# Side-chain changes in a minibinder against a MerR-type domain

The binder covers a surface built from a strand edge, neighbouring loops and parts of several helices, where exposed backbone and nonpolar side chains lie among charged residues. This surface belongs to an HTH merR-type domain-containing protein from Chromatiaceae. The binder is a 64-residue miniprotein with three strands and a helix.

Target sequence: MQALQLRERAGCAEAERKAWERVGVLVAMRPAAGTGVHAQYDDANLVAALIAMEMKRMGVTASRYAAAFSALHTWLRARSSLDWPRYRVFMAPGRTEFQRSGEPTATALAGFSLDLKPLCARLFGDKRPEPLQRALPLPLGAVR

Starting binder sequence: GRVFVSIEYTNPEATSTVEFPARSASPADIRRGSRDFHREHGKAPPSPEDVRGYTIRTRARPLR

Folding the sequences together gives this model.
């Protein structure tokens, strides 16, 4: 998605997007290149932006967590986005941990955490949906 | 600190938690731990308008 779509879906200002990219909270998959070539962001960047917006609301400065966001980007891209909703993320300035839902917390560090499931629901629900499907294909298991 | 405090905030779009050490589970020590956390990790605690509901939990400090 382009920067405007990312901003609209995350609810952040352009100044926030720029500041977050400068410090590595956001990492464009394809940087802007000359006239007419816009920066491209993926779903992992949208998750990162949504987390940063929650941090801002809770009085936690995302730029102090740059190393944690770097680990977050690596973790998210190492697996299918279908797996992301099964996890809760814990973030500290120098550490990131992922725990399956229902597993006990074992961290001894001060930090910020949230479930990825609600954020992933916004990814799929916030995309431009197809028109209302009045004539769906048959809902057969043959679709897999 | 001898305990770890989790303050879980609920809103329509996400459930967010801040975690920090505190000397004890007393309200005064929890408030002090929260102030120290926000001094180090951010700016100010969330305003009352940004908090619709919260749950405070404490646990023994699990690891060192």
């Amino acid at each position: 998605m382009q920067a405007l779509q990312l901003r609209e879906r995350a609810g952040c200002a352009e100044a926030e997007r720029k500041a977050w990219e400068r410090v590595g909270v956001l990492v464009a998959m394809r940087p802007a290149a000359g006239t007419g070539v816009h920066a491209q962001y993926d779903d992992a960047n949208l998750v990162a932006a949504l987390i940063a917006m929650e941090m801002k609301r809770m009085g936690v400065t995302a730029s102090r967590y740059a190393a944690a966001f770097s680990a977050l980007h690596t973790w998210l891209r190492a697996r299918s986005s279908l797996d992301w909703p099964r996890y809760r993320v814990f973030m500290a300035p120098g550490r990131t941990e992922f725990q399956r839902s229902g597993e006990p917390t074992a961290t001894a560090l001060a930090g910020f955490s949230l479930d990825l499931k609600p954020l992933c629901a916004r990814l799929f629900g916030d995309k431009r949906p197809e028109p209302l499907q009045r004539a769906l294909p048959l809902p057969l298991g043959a679709v897999r | 600190g001898r305990v770890f405090v989790s303050i879980e905030y609920t809103n329509p779009e996400a459930t967010s938690t801040v975690e920090f050490p505190a000397r004890s589970a007393s309200p005064a020590d929890i408030r002090r731990g929260s102030r120290d956390f926000h001094r180090e990790h951010g700016k100010a605690p969330p305003s009352p308008e940004d908090v619709r509901g919260y749950t405070i939990r404490t646990r023994a400090r699990p690891l060192r």

All structures and binding outcomes here are computed predictions, and none comes from an experiment. Each step mutates the parent, meaning the best design up to that point. Mutations always refer to the binder.

## 1. F37L/L63Y

In the binder's helix, F37 rests against target V60, A110 and G111. Loop residue L63 has no lasting contact with the target. Carrying F37L/L63Y, the binder is predicted to attach far less firmly, and the starting design remains the parent.

The variant cannot be placed reliably on the target, so its contacts are unknown. Leucine may fill the nonpolar patch less well than a flat ring, but a contribution from L63Y cannot be excluded.

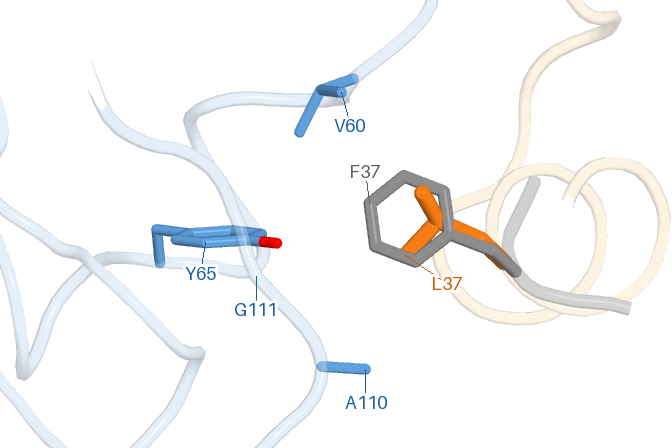
F37L, laid onto the parent's pose, is shown near target V60, Y65, A110 and G111, with the old side chain gray, the new one orange and target residues blue. Only one of the repeated predictions is pictured each time, with dashes for its possible hydrogen bonds; some don't hold up in repeat predictions, and the text doesn't count them.

## 2. F37Y

This mutation adds a hydroxyl to the ring that lies against target V60, A110 and G111. Weaker binding is computed for F37Y, and it is discarded.

Y37 keeps those contacts and forms hydrogen bonds to target Y65 and the G111 backbone. These may not repay the cost of stripping water from the hydroxyl and fitting it into a snug site. Of the side chains tried here, phenylalanine seems to fit best.

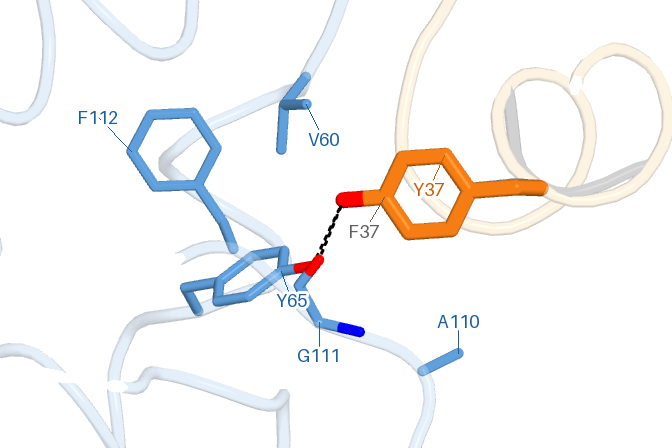
F37Y is shown with target V60, Y65, A110, G111 and F112, the old binder laid onto the new pose.

## 3. H38N/L63F

Binder H38 touches target G59 and hydrogen-bonds to its backbone, while L63 has no regular partner. For the H38N/L63F variant, predicted affinity falls relative to the parent, which is retained.

Neither new residue holds a contact with the target. The shorter asparagine probably fails to reach G59, although the two mutations are not separated.

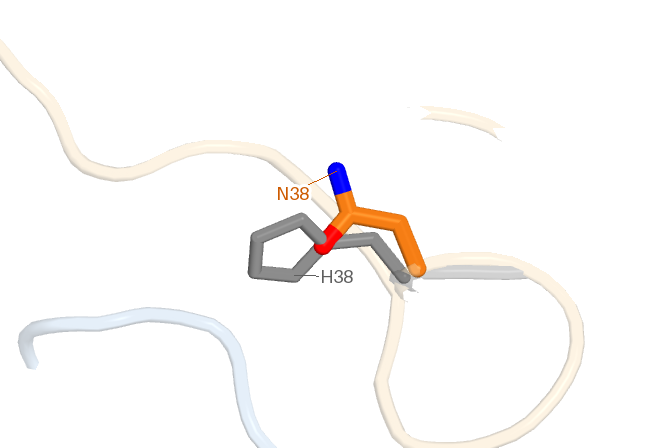
H38N is shown with the old binder laid onto the new pose and no target residue close enough to be drawn.

## 4. T15H/L63A

T15, in the binder's second strand, only grazes target S113, L114 and D115, and L63 makes no steady contact. Taken together, T15H/L63A appears to disfavor binding in the model and is not kept.

The pose shifts. H15 meets target D115 through packing, backbone pairing and a further hydrogen bond, and its backbone bonds to target R88. Binder V18 also reaches target M58. These added contacts do not explain the decline, which could come from either mutation.

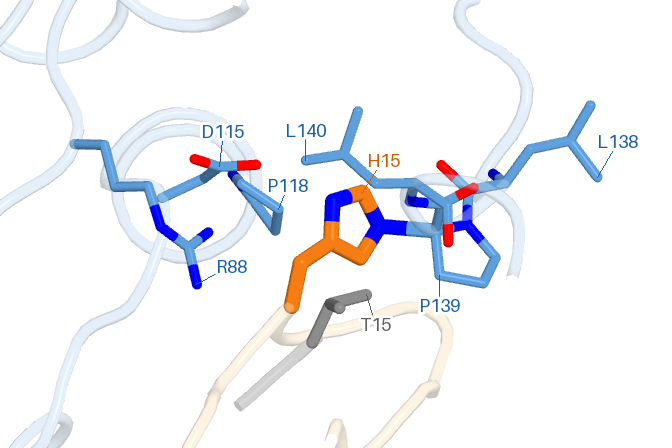
T15H is shown with target R88, D115, P118, L138, P139 and L140.

## 5. S16L/E19H

Both positions lie in the second strand. S16 hydrogen-bonds to target E54 and touches F112, and E19 pairs its backbone with target G111. Carrying S16L/E19H, the binder is expected to attach more firmly, and this variant becomes the parent.

L16 nestles among target E54, M58, F112 and L114. H19 preserves the backbone pairing, lies against target F90, G111 and F112, and hydrogen-bonds to S113. The pose shifts, bringing binder T15 into backbone pairing with target D115, while binder E13 loses its salt bridge to target R122. An imidazole plausibly suits this partly aromatic, partly polar surface better than a carboxylate, but this step cannot apportion the credit.

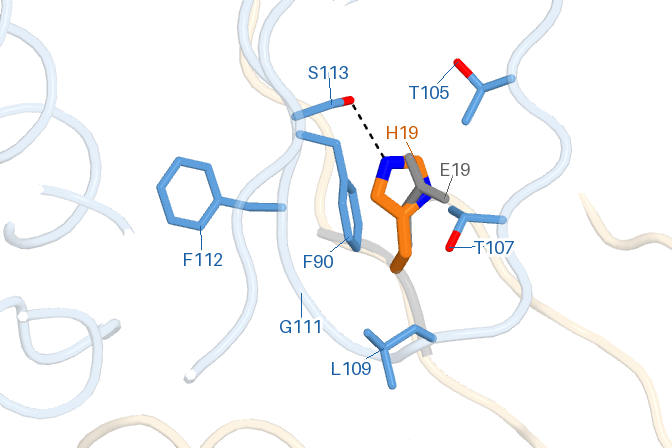
E19H is shown with target F90, T105, T107, L109, G111, F112 and S113.

## 6. F4M/T17Q

In the parent, F4 of the first strand covers target loop residues T107, A108 and L109, and T17 pairs its backbone with target S113. Tighter binding is computed for F4M/T17Q, so both mutations are carried forward.

M4 touches A108 and L109, and Q17 keeps the pairing. Elsewhere, binder H41 settles against target Y65, and binder E13 leaves target R122. Flexible methionine may adapt well to the loop, but the contacts offer no clear explanation and neither mutation is isolated.

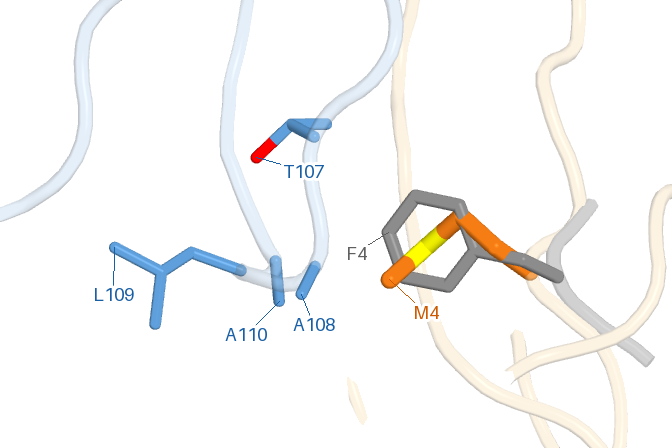
F4M is shown with target T107, A108, L109 and A110.

## 7. T15V/Q17T

Binder T15 leans on target D115 and pairs with its backbone, and Q17 pairs with target S113. For the T15V/Q17T variant, modelled affinity falls, and the parent stays in place.

V15 and T17 reproduce the same contacts. Both are β-branched residues that normally suit a strand, and the cause of the loss is not evident.

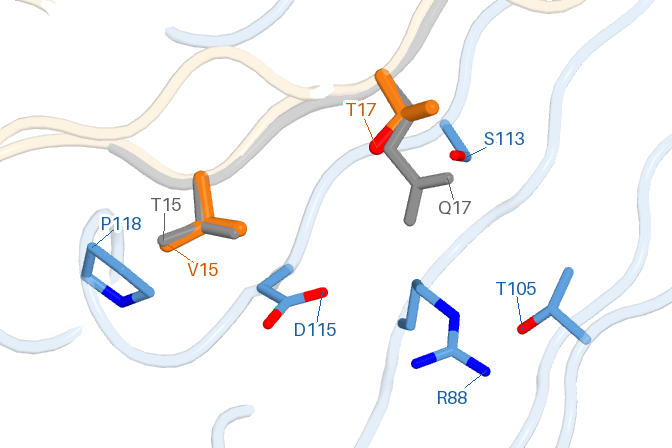
T15V and Q17T are shown with target R88, T105, S113, D115 and P118.

## 8. L16S

Binder L16 sits among target E54, M58, F112 and L114, and this mutation restores the original serine. Taken on its own, L16S appears to favor binding in the prediction. The new parent carries F4M/T17Q/E19H.

S16 touches only F112 and L114. Leucine may have crowded the paired strands or shielded the E54 carboxylate from water. The result also suggests that E19H drove the gain in step 5, although positions 4 and 17 have changed since then.

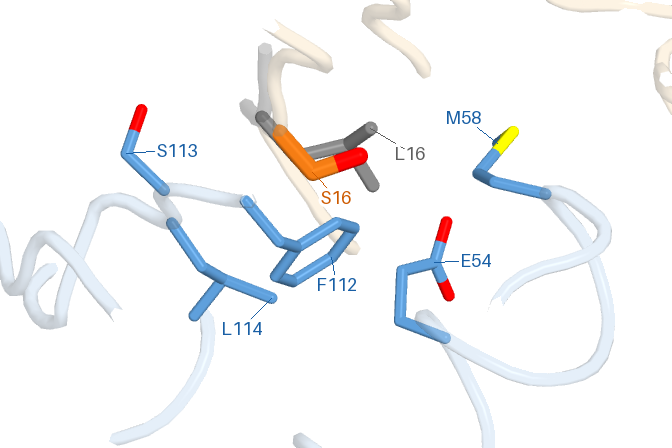
L16S is shown with target E54, M58, F112, S113 and L114.

## 9. R59E/R61A

In the binder's third strand, R59 brushes target T105, while R61 lies along target A106 and hydrogen-bonds to the T107 backbone. Carrying R59E/R61A, the binder is predicted to attach much less firmly, and the pair is dropped.

Neither replacement keeps a target contact. Binder M4 also loses target L109, and T15 loses target D115. A regained salt bridge between binder E13 and target R122 evidently does not compensate. Removing two positive charges and adding a negative one may unsettle this strand's position beside the target loop.

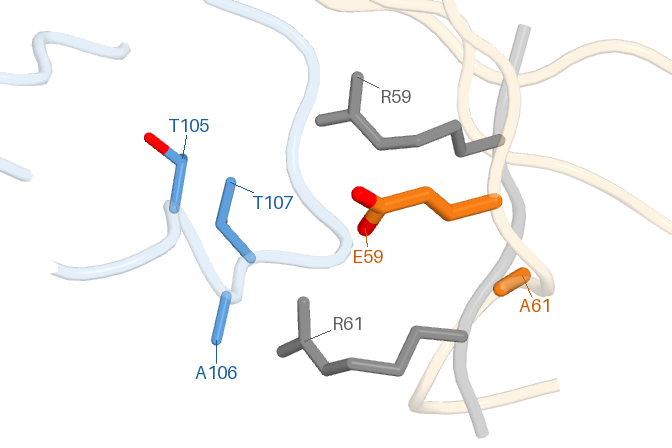
R61A and R59E are shown with target T105, A106 and T107.

## 10. R61A

Here only R61, which contacts target A106 and the T107 backbone, is replaced. Essentially unaltered binding is computed for R61A, and the parent is kept.

A61 makes no lasting contact, so the arginine's interactions seem dispensable. The large loss in step 9 therefore points to R59E, either alone or in combination with R61A.

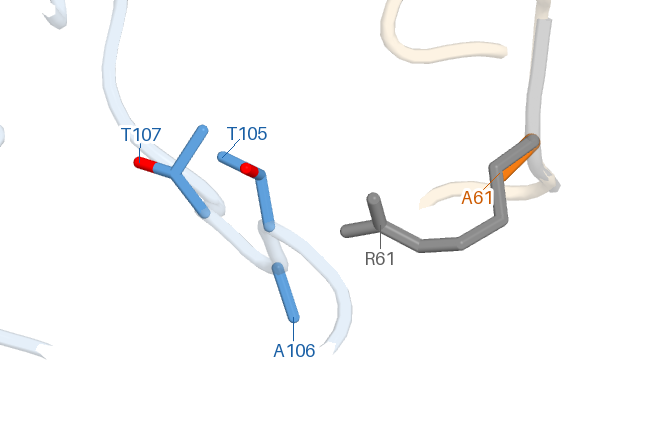
R61A is shown with target T105, A106 and T107.

## 11. P21L/R59K

Binder P21 has only marginal contact with target A110, as does R59 with target T105. For the P21L/R59K variant, predicted affinity stays about level, and it is not adopted.

Neither new side chain engages the target, though binder V18 gains contact with target F112. Lysine preserves the positive charge at position 59, consistent with charge mattering more there than a specific contact.

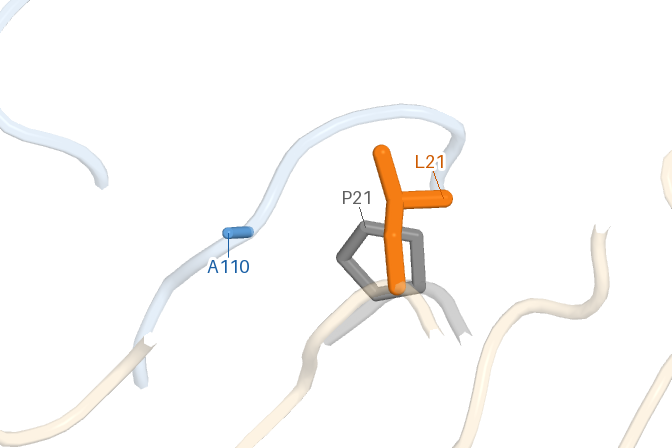
P21L is shown with target A110.

## 12. M4L

Binder M4 rests on target A108 and L109. By itself, M4L appears to be binding-neutral in the model, and methionine stays.

L4 contacts target T107 and A108 instead, and binder R61 trades its packing against target A106 for a hydrogen bond to that residue's backbone. The loop seems to accept either medium-sized nonpolar side chain.

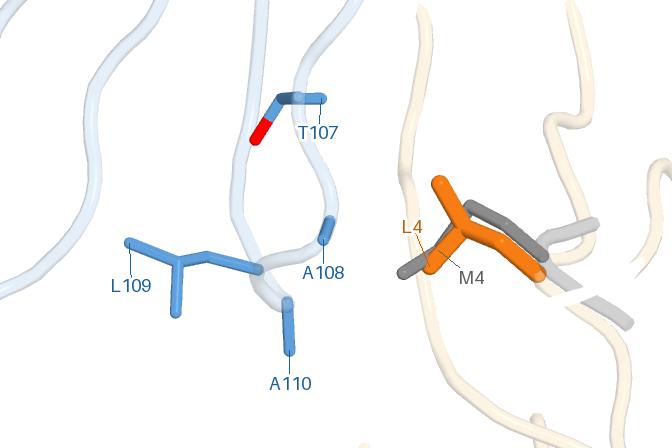
M4L is shown with target T107, A108, L109 and A110.

## 13. Q17T/V51R

In the current parent, Q17 hydrogen-bonds to target T105 as well as pairing with S113, and loop residue V51 touches target M58. Carrying Q17T/V51R, the binder is expected to attach with about equal firmness, so the parent is unchanged.

T17 keeps the backbone pairing but loses the T105 bond, and R51 has no stable partner. Binder H19 also loses target T105, and binder D50 loses its backbone bond to target R57. These contacts presumably contribute little.

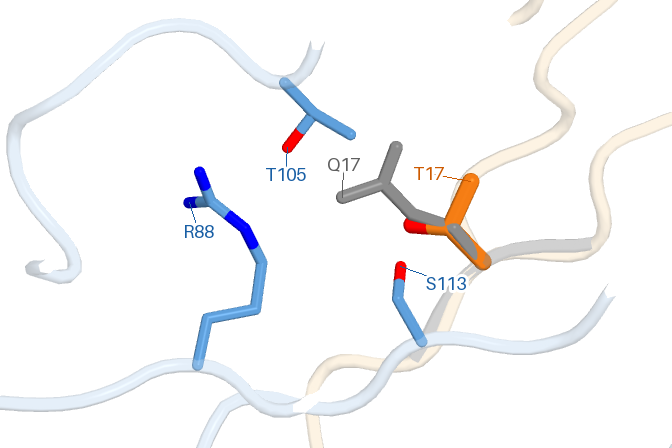
Q17T is shown with target R88, T105 and S113.

## 14. A14W/G42T

Binder A14 sits against target E54, and loop residue G42 lightly contacts target G59, V60, T61 and R64. Weaker binding is computed for A14W/G42T, which is set aside.

W14 spreads over target L50, E54 and L114, while T42 makes no steady contact. Next to it, binder H41 loses its packing with target P93 and A110 and its backbone pairing with T61, though it still bonds to T61 and now touches V60. Glycine may permit a turn that threonine strains, displacing H41, but the bulky tryptophan could also be responsible.

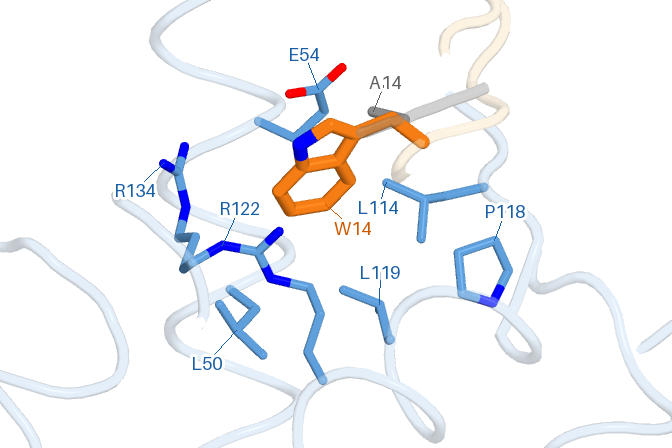
A14W is shown with target L50, E54, L114, P118, L119, R122 and R134.

## 15. T15V

Binder T15 contacts target D115 and pairs with its backbone. For the T15V variant, modelled affinity stays roughly level with the parent, which is retained.

V15 makes the same contacts. Valine has nearly the shape of threonine, so the hydroxyl appears unnecessary in this background.

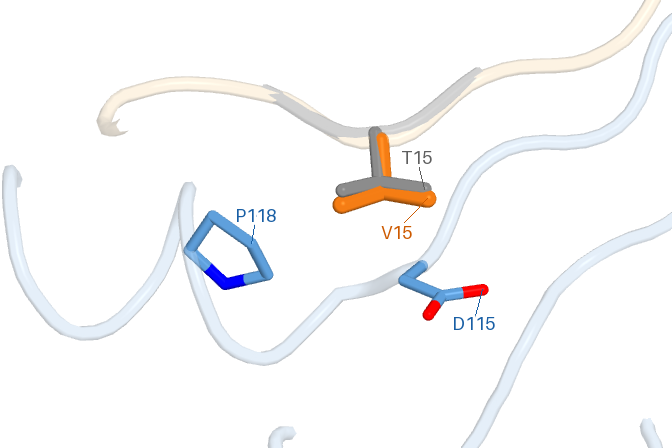
T15V is shown with target D115 and P118.

## 16. Q17T/T58I

Binder Q17 bonds to target T105 and the S113 backbone, while T58 in the third strand has no regular target contact. Together, Q17T/T58I appears to be binding-neutral in the prediction and is not carried forward.

T17 again retains only the backbone pairing, and I58 stays off the target. With T15V also tolerated, the decline in step 7 may reflect that particular combination or the leucine then at position 16.

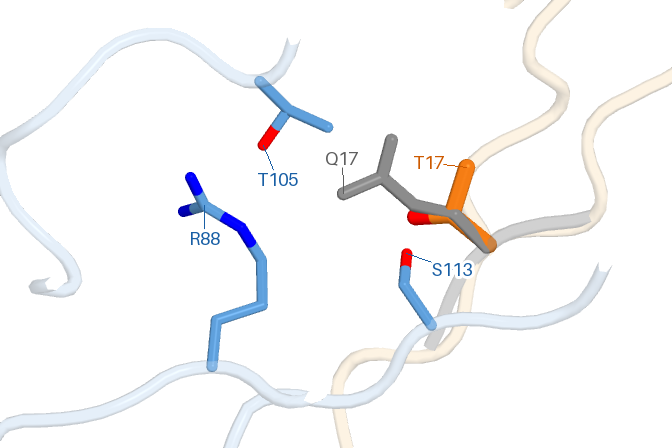
Q17T is shown with target R88, T105 and S113.

## 17. E40K

E40, in the binder's helix, hydrogen-bonds through its backbone to target R64. Carrying E40K, the binder is predicted to attach about as firmly as before, and the parent stands.

K40 keeps that bond, while binder H19 loses contact with target T105. The charge reversal is probably tolerated beside an arginine because the interaction uses the main chain.

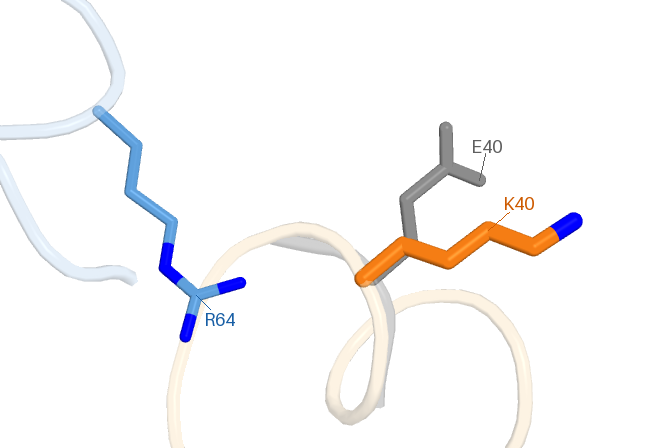
E40K is shown with target R64.

## 18. Q17T/V51L

Binder Q17 engages target T105 and S113, and V51 lies against target M58. Largely unaltered binding is computed for Q17T/V51L, and the parent is kept.

T17 pairs with S113 without reaching T105, and L51 maintains the M58 contact. Since arginine was also tolerated at position 51 alongside Q17T, this site seems permissive.

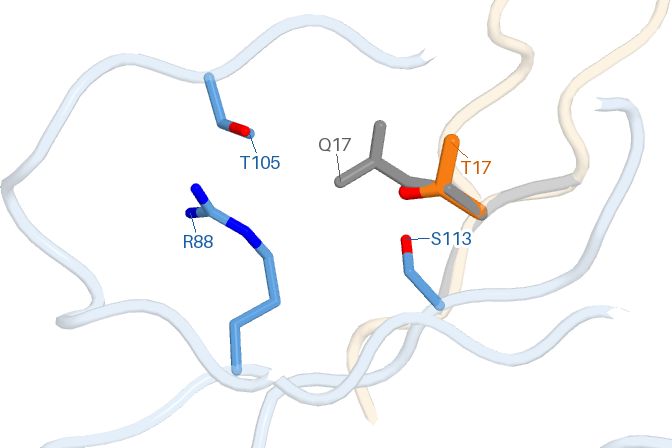
Q17T is shown with target R88, T105 and S113.

## 19. Y54P

Y54, in the binder's third strand, hydrogen-bonds to target E54 and R57 and lies against R57 and M58. For the Y54P variant, predicted affinity falls steeply, and the mutation is rejected.

P54 has no lasting target contact. Binder D50 and V51 also lose target R57 and M58, respectively, and T15 no longer packs against target D115. Tyrosine offers both a ring for the nonpolar surface and a hydroxyl for the charged groups. Proline has neither and lacks a backbone NH, so it may distort the strand as well.

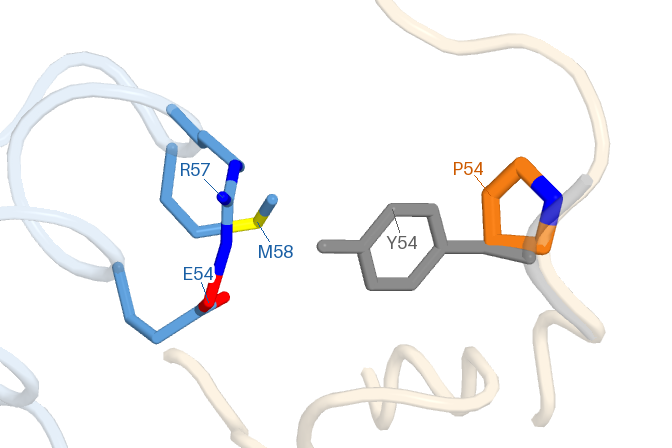
Y54P is shown with target E54, R57 and M58.

## What the target favors

The best design is the parent from step 8, which differs from the start by F4M/T17Q/E19H. It is predicted to bind far better than the starting design, with a confidently modelled interface.

Final binder sequence: GRVMVSIEYTNPEATSQVHFPARSASPADIRRGSRDFHREHGKAPPSPEDVRGYTIRTRARPLR

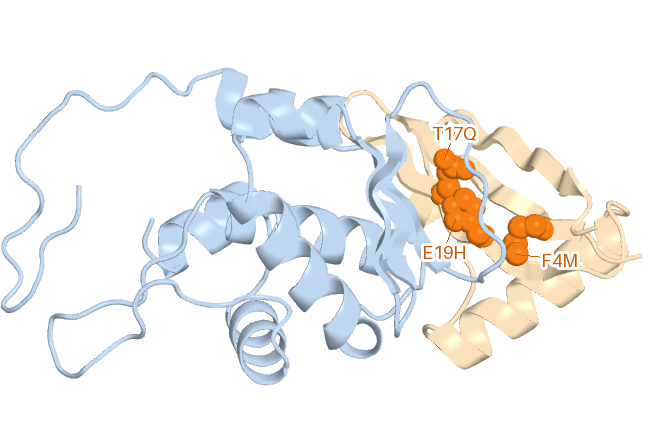
The whole final complex is shown with the target pale blue, the binder pale orange and side chains that differ from the start as orange spheres.

The predictions favor a binder strand whose positions 15, 17 and 19 pair with the backbone of target D115, S113 and G111. Histidine at 19, beside target F90 and F112, is the best-supported gain, and small serine is preferred to leucine at 16. Position 15 accepts threonine or valine, and 17 glutamine or threonine, although valine and threonine together fared worse in an earlier parent.

On the binder's helix, the predictions favor phenylalanine at 37 against target V60, A110 and G111, with H38 at target G59 and H41 at T61, Y65 and P93. Tyrosine at binder position 54 suits the target's E54, R57 and M58, and methionine or leucine at 4 suits the loop around target A108. Binder positions 40, 51 and 61 appear tolerant.

The changes to avoid are proline at 54 and a hydroxyl on the ring at 37. An acidic residue at 59, replacement of G42 and great bulk at 14 are also suspect, though each was tested only in a pair. Added contacts alone do not ensure better predicted binding on this surface.